# A nanobody against a Lachnospiraceae DUF1934 protein

The starting design was a 124-residue nanobody set against the strands and loops of its target, a DUF1934 domain-containing protein from Lachnospiraceae.

Starting nanobody: QVQLQESGGGLVQAGGSLRLSCTTSGRTRGIIATSWFRQAPGEEREFVGAISSFDGKLYYADSVKGRFTISRDNAKNTFYLQMNSLKTEDTAVYYCAALGLRFPGLSIYDDYYWGQGTQVTVSS

Target: MTKEVLVSVRGLQFVDSEVSQAASDEELDQIETICPGEYYYRNNAHYILYEENMEEVDEPVSNMIKLRDKEFCLWKKGPVNVQMVFSEGKKTMTDYFTPFGNILIAMDTREVCVTESEDCIKIHISYGLEANYQFIADCSITIEIKSLAQK

Here is the predicted structure of the unmutated complex.
């Protein structure tokens, strides 16, 4: 892996698929973000740093990813502050701050799949999303960290 | 996916009233709150008020409390913002937004579905 990387983050949400009594033919809700970033390997963990620019806010959002074994951590700092932990086979919780109060979010992580090569790391996370103890959706996150050819 | 469209904006004199409407269409499953936001030129987007899908509880920003009222007509899939005692500081583009927690922690504003906005101008 090079220090300079391209970070691709794709989120998918399958609102109708599970325990909820959803009979619709709803499909995929998805988002994709591609940003330049920096890669570091320390203490048997992968660290990825990248910034997101948002049209509504002048200050960028700073992101840090820490990946070790079957645990994926994402920190966002700036206009918003959040920590999300995805640990395979575990249910983790975090507060999601809104202007009208906090929502308790739970990620019930089913799988953290990591594929590493010399110039690419691919991460796929499968989880159930809950808000205030109510099931919302089945979700996945796919992250690709790719070495920049040179610079 | 849910789609949102605002209407009812316009020019009004200070002390006057306007009623904004937000019509929703498409799928609303997984929406946990419906909110109003506003953005004045050169400013960050500001929360105005919300209604929780969990219990119907209403929330208002301190700057509008007592002057603005949120209501809902489920038969028409419409949310309302009644704005009374308007001030020049209330001049902004007003947005209807639905909070779906699409990708919590991945993209802040993409956890909301946004309308295109409606201009409110309060003159003195």
């Amino acid at each position: 892996m090079t220090k300079e990387v391209l970070v691709s983050v794709r989120g998918l949400q399958f609102v109708d698929s599970e325990v909820s009594q959803a009979a619709s033919d709803e499909e995929l809700d998805q988002i994709e973000t591609i940003c330049p970033g920096e890669y570091y390997y320390r203490n048997n963990a992968h660290y990825i740093l990248y910034e997101e620019n948002m049209e509504e806010v002048d200050e960028p959002v700073s992101n840090m990813i820490k990946l070790r074994d079957k645990e994926f951590c994402l920190w966002k700092k700036g206009p918003v502050n959040v920590q999300m932990v995805f640990s395979e086979g575990k249910k983790t919780m975090t507060d999601y701050f809104t202007p009208f109060g906090n929502i308790l979010i739970a990620m019930d992580t089913r799988e953290v799949c990591v594929t590493e090569s010399e110039d690419c790391i691919k991460i796929h996370i499968s989880y159930g999303l809950e808000a205030n103890y109510q099931f919302i959706a089945d979700c996945s996150i796919t992250i690709e960290i790719k070495s920049l050819a040179q610079k | 996916q849910v789609q949102l469209q605002e209407s009812g904006g316009g020019l009004v004199q200070a002390g006057g009233s306007l009623r904004l409407s937000c019509t929703t269409s498409g799928r609303t499953r997984g929406i946990i709150a419906t909110s109003w936001f506003r953005q004045a030129p050169g400013e960050e987007r500001e929360f105005v008020g919300a209604i929780s899908s969990f219990d119907g509880k209403l929330y208002y920003a301190d700057s509008v409390k007592g002057r603005f009222t949120i209501s809902r007509d489920n038969a028409k899939n419409t949310f309302y913002l009644q704005m009374n005692s308007l001030k020049t500081e209330d001049t902004a583009v007003y947005y209807c937004a639905a909070l779906g927690l699409r990708f919590p922690g991945l993209s802040i504003y993409d956890d909301y579905y946004w309308g295109q906005g409606t201009q409110v101008t309060v003159s003195s």

CDR3 lay across the target's strands, while binder A33, F47, A50 and Y59 gathered around F100 in a target loop. Numbering is sequential along each chain, not an antibody scheme, and residues are the binder's unless marked as the target's. Every structure and outcome here was computed, not measured.

## CDR3 along the strands

Step 1 was G105R/Y109W. The G105 backbone had hydrogen-bonded to target K76, and Y109 had touched target M54, E56 and V57. Upon these swaps, the complex was predicted to form more readily, and the variant became the baseline, the design to beat. In a shifted pose, R105 met target I31, W109 kept target E56, and L99 reached target Y96 and F100. That repacking may have helped.

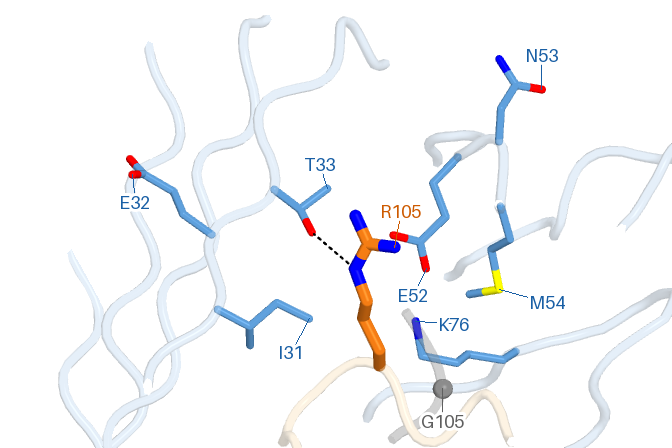
G105R near target I31 and K76, with the old side chain gray, the new orange and target residues blue. Throughout, dashed lines are the polar contacts of just the one model drawn; the text goes by what most predictions agree on, which may be fewer bonds.

Step 2, P104Q/Y113H, replaced a proline touching target V9 and a tyrosine hydrogen-bonded to target D29. The pair tended to leave predicted binding alone and was not kept. The pose moved, Q104 met target I31, and H113 had no steady partner. New CDR1 contacts perhaps offset the loss.

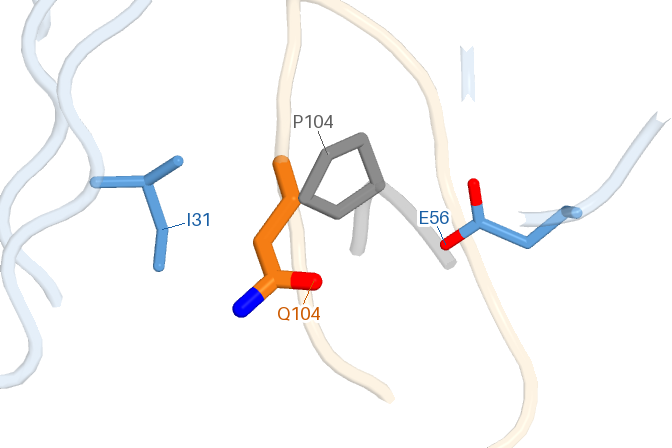
P104Q beside target I31 and E56.

Step 3 was F54Y/R105G. In CDR2, F54 had touched target A131, Q134 and I136, while R105 lay against target I31. All told, the variant bound more weakly in the model and was dropped. Y54 kept only target Q134, and the shifted pose lost L99's contacts, a plausible cost.

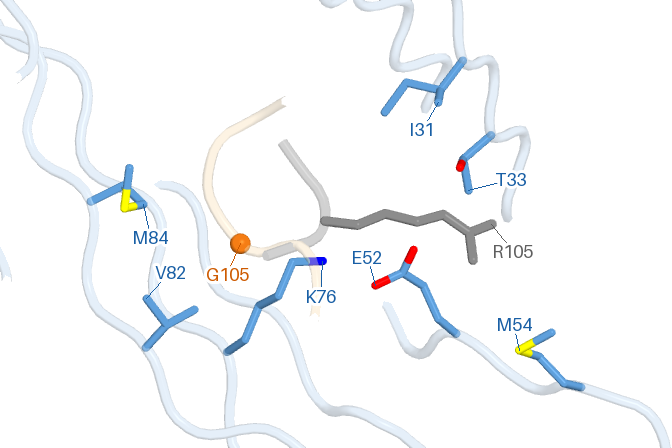
R105G among target I31, K76, V82 and M84.

Step 4, P104L/D111S, changed the proline against target V9 and the aspartate hydrogen-bonded to target Y96. Versus the baseline, this was predicted to be a far weaker binder. It could not be placed reliably, so blaming the lost aspartate is only a guess.

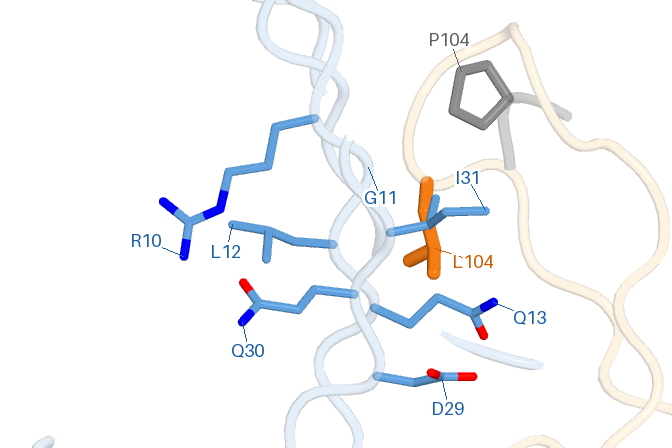
P104L overlaid near target Q13, D29 and I31.

Step 5 was S107K/Y113H. S107 had touched target M54, and Y113 had bonded to target D29. With these swaps, the modelled complex formed less readily. K107 still reached target M54, but H113 lost the bond. Since Y113H was tolerated in step 2, suspicion fell on the long, charged lysine.

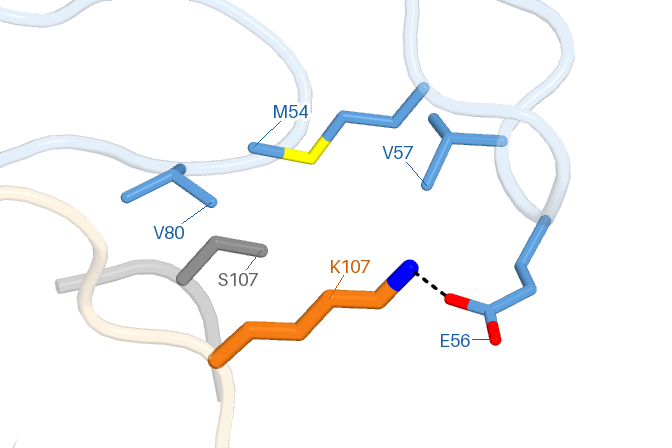
S107K near target M54, E56, V57 and V80.

Consider step 6, L106F/Y113N, which altered a leucine against target V82, M84 and Y96 and the same tyrosine. Predicted binding stayed about level, and the baseline stood. F106 kept target V82 and M84, while N113 found no lasting partner, again suggesting that the bond to target D29 was dispensable.

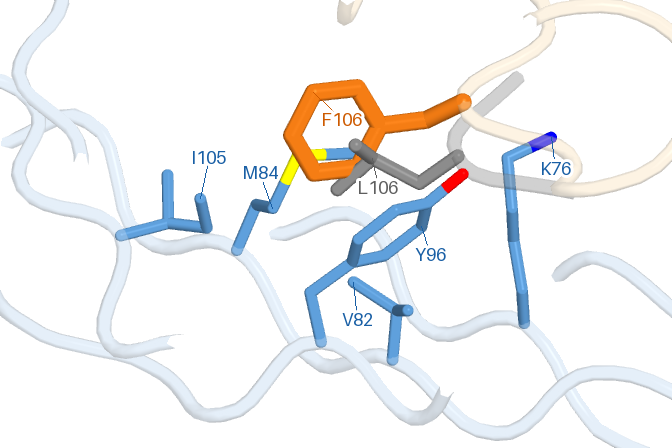
L106F beside target V82, M84 and Y96.

Step 7, R102S/D111Y, replaced an arginine on target I31 and the aspartate bonded to target Y96. Overall, the variant was predicted to bind far more weakly, and no dependable pose emerged. Both pairs that changed D111 had fared badly, hinting that its hydrogen bond mattered, though neither isolated it.

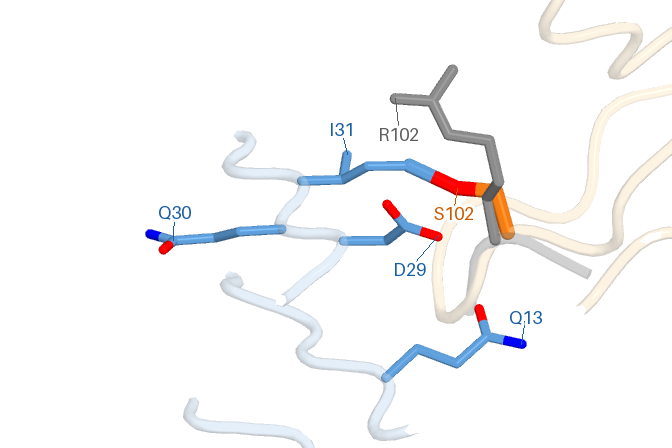
R102S near target Q13, D29 and I31.

Step 8 was A50F/F103M. A50 had touched target F100, and F103 had nestled among target M84, F86, I105, M107, Y127 and L129. Against the baseline, the variant was expected to be much the weaker binder. Its placement was uncertain, but crowding at position 50 or losing the buried ring could have been responsible.

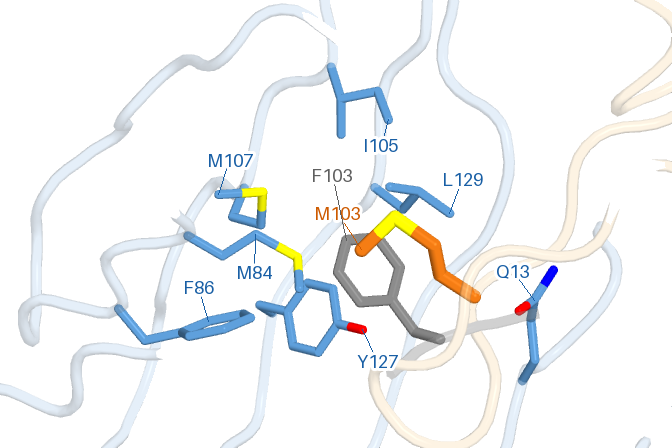
F103M among target M84, F86, Y127 and L129.

Step 9, R102K/P104S, changed residues touching target I31 and V9, respectively. Upon these swaps, the predicted complex formed more readily, giving a new baseline. The pose shifted: K102 had no steady contact, S104 hydrogen-bonded to target D29, and I32 gained target T98 and F100. Removing proline's backbone constraint may have let the loop resettle.

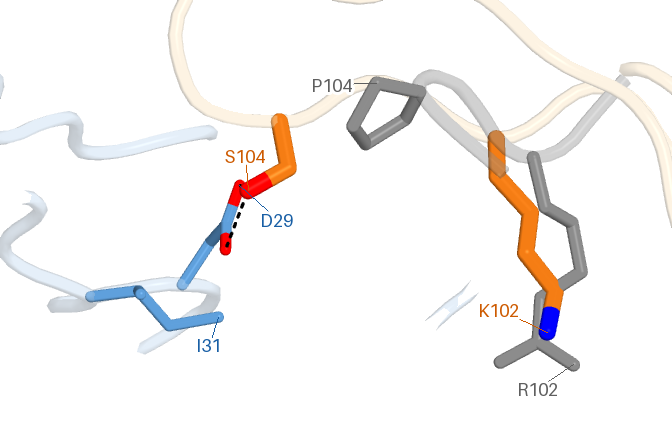
R102K/P104S beside target D29 and I31.

## The target's F100 loop and neighboring strands

Step 10 was A50K/D110Y. A50 had rested on target F100, and D110 had hydrogen-bonded to target Y96 through backbone and side chain. The pair tended to worsen predicted binding. In an altered pose, K50 only grazed the target loop, and Y110 lay along it without those bonds. Nonpolar contact was perhaps a poor substitute, or lysine a poor neighbor for the target's ring.

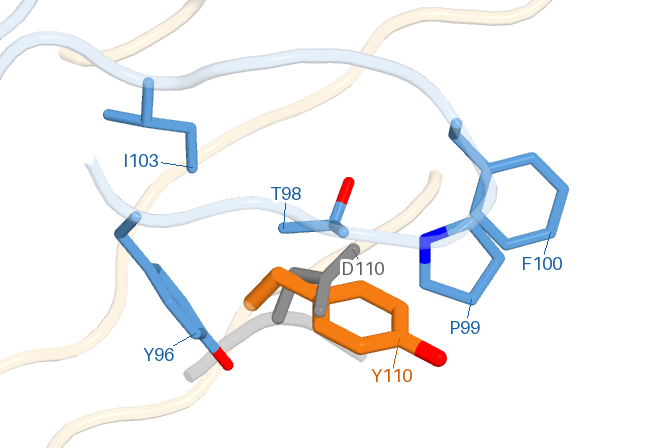
D110Y near target Y96, T98, P99 and F100.

Step 11, L99M/S107G, replaced a leucine on target F100 and a serine that touched target M54 and hydrogen-bonded to target K76. All told, computed binding was far weaker. M99 kept target F100 and added target T98, but G107 merely brushed the strands. Losing the serine's bond and loosening the backbone seemed the likelier cause.

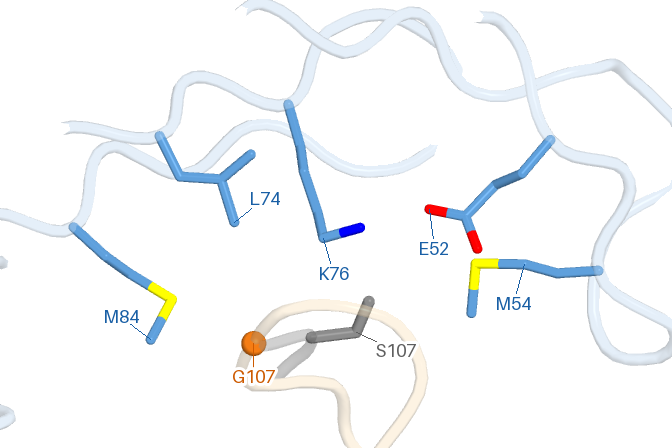
S107G near target M54, L74, K76 and M84.

Step 12 was F103Y/R105G. F103 had touched target L129 and I136. R105 had contacted target V9 and I31, hydrogen-bonded to target T33 and formed a salt bridge with target E56. Versus the baseline, the variant was predicted to be the stronger binder, and it was carried forward.

Y103 added contact with target Q13 and A137. Backbone hydrogen bonds joined Y103 to target Q13, G105 to target Q13 and Y127, and L106 to target K76. Glycine plausibly let the backbone approach closely. The same reversion had accompanied a loss in step 3, so its value probably depended on the surrounding sequence.

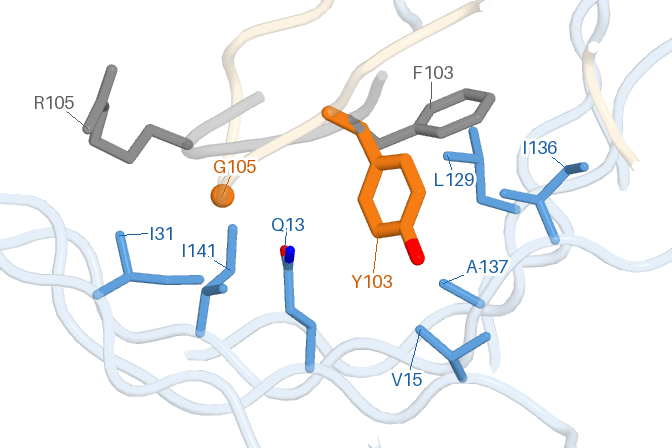
F103Y/R105G among target Q13, L129, I136 and A137.

## CDR1, CDR2 and the base of CDR3

Step 13 was R29D/F54Y. R29 had bonded to the backbone of target F135, and F54 had touched target F100, G101, I103 and N132. After these swaps, the modelled complex formed about as readily, and the baseline stayed. Binder D29 made only glancing contact, and Y54 kept target I103 and N132. The contacts did not clearly explain this tolerance.

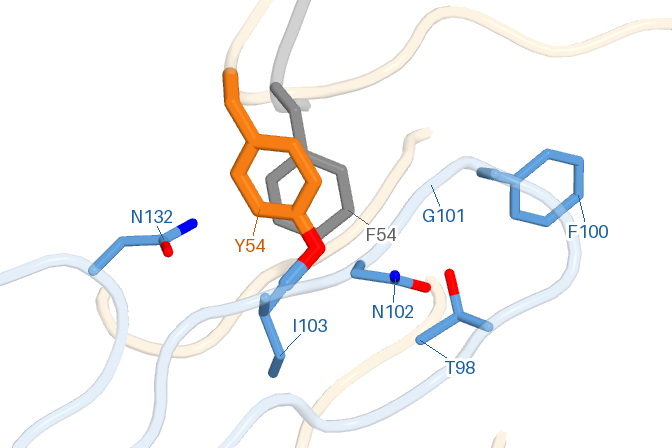
F54Y near target F100, I103 and N132.

Consider step 14, A50V/F54Y, which paired that CDR2 swap with enlarging the alanine against target F100. It tended to weaken predicted binding. V50 still met target F100, but I32 lost it and Y54 scarcely reached the loop. As F54Y had just been tolerated, the branched valine was the likelier burden.

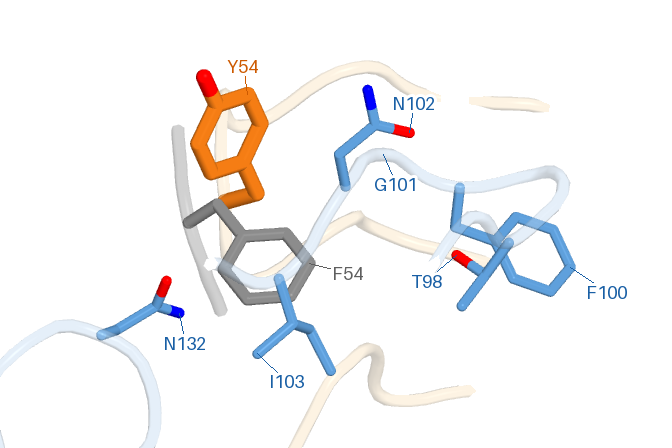
F54Y beside target F100, G101 and N102.

Step 15, A33Y/S52W, changed an alanine touching target F100 and a serine hydrogen-bonded to that residue's backbone. Altogether, the variant was predicted to bind much more weakly. Y33 reached target F100 and I103, and W52 target A131 and N132, but the serine's bond was gone and I32 lost its hold on the loop. The bulky rings probably forced the accompanying shift in pose.

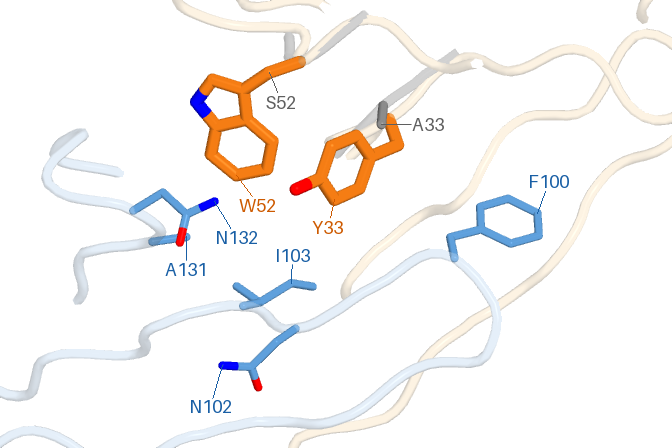
A33Y/S52W near target F100, I103, A131 and N132.

Step 16 was S52M/S104N. S52 had made that same bond, while S104 only skimmed target Q13 and I31. Compared with the baseline, this was expected to be the weaker binder. M52 touched target F100 and N104 target I31, but the bonds from position 52 to target F100, R29 to target F135 and G105 to target Q13 disappeared, probably outweighing the new packing.

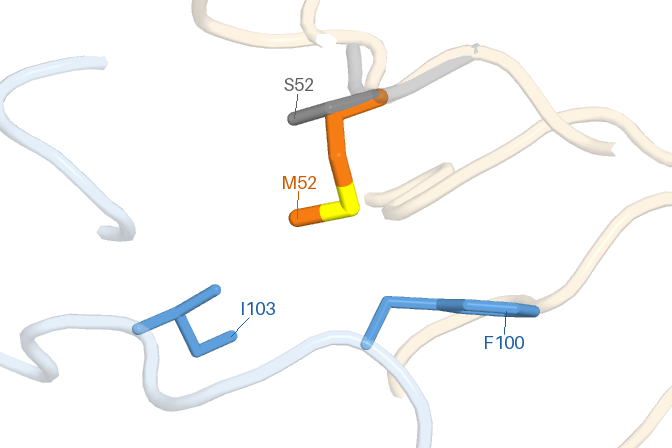
S52M beside target F100 and I103.

Step 17 was F54Y/L99Y. F54 had lain against target F100, G101, I103 and N132, and L99 against target F100. Upon these swaps, the complex was predicted to form more readily, and both were kept. Y54 met target G101 and N102, while Y99 covered target P99 and F100. Aromatic rings pack well against proline and phenylalanine, and F54Y had accompanied no earlier gain, so L99Y was a plausible but unproven source.

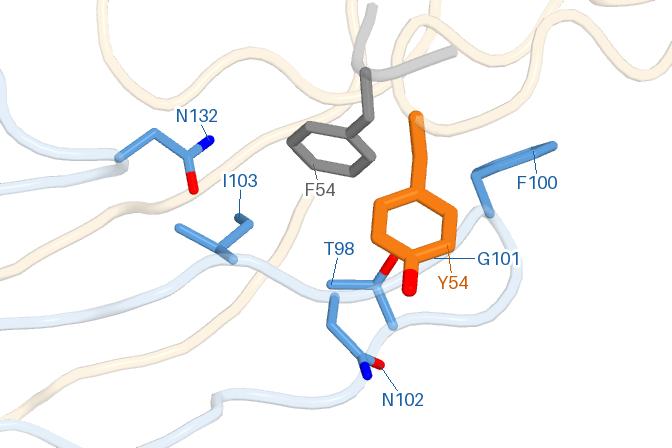
F54Y with target G101, N102 and I103.

## What the target asks of a binder

The best design came from step 17 and carried F54Y/L99Y/R102K/F103Y/P104S/Y109W, with glycine restored at position 105. It had a confidently modelled interface and was predicted to bind far better than the start.

Final nanobody: QVQLQESGGGLVQAGGSLRLSCTTSGRTRGIIATSWFRQAPGEEREFVGAISSYDGKLYYADSVKGRFTISRDNAKNTFYLQMNSLKTEDTAVYYCAAYGLKYSGLSIWDDYYWGQGTQVTVSS

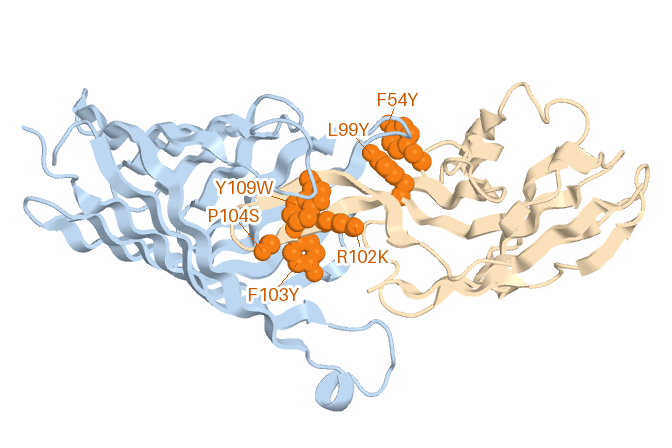
The final complex, with the target pale blue, the binder pale orange and side chains that differ from the start as orange spheres.

The predictions favor a binder that holds both the F100 loop and the strands of the target. At the loop, they favor small A33 and A50, a hydrogen-bonding S52, and a nonpolar or aromatic rim of I32, Y59 and Y99. Along the strands, they favor hydrophobic L101, L106 and I108, aromatic rings at 103 and 109, and, in this pose, a glycine at 105 whose backbone bonds to target Q13 and Y127. Short polar side chains add anchors, S107 to target E52 and D110 to target Y96.

The predictions disfavor bulk at 33, 50 and 52 and the replacement of S107, D110 or D111, whereas positions 29 and 113 appeared more forgiving. Because every swap came paired with another, these single-position preferences remain inferences.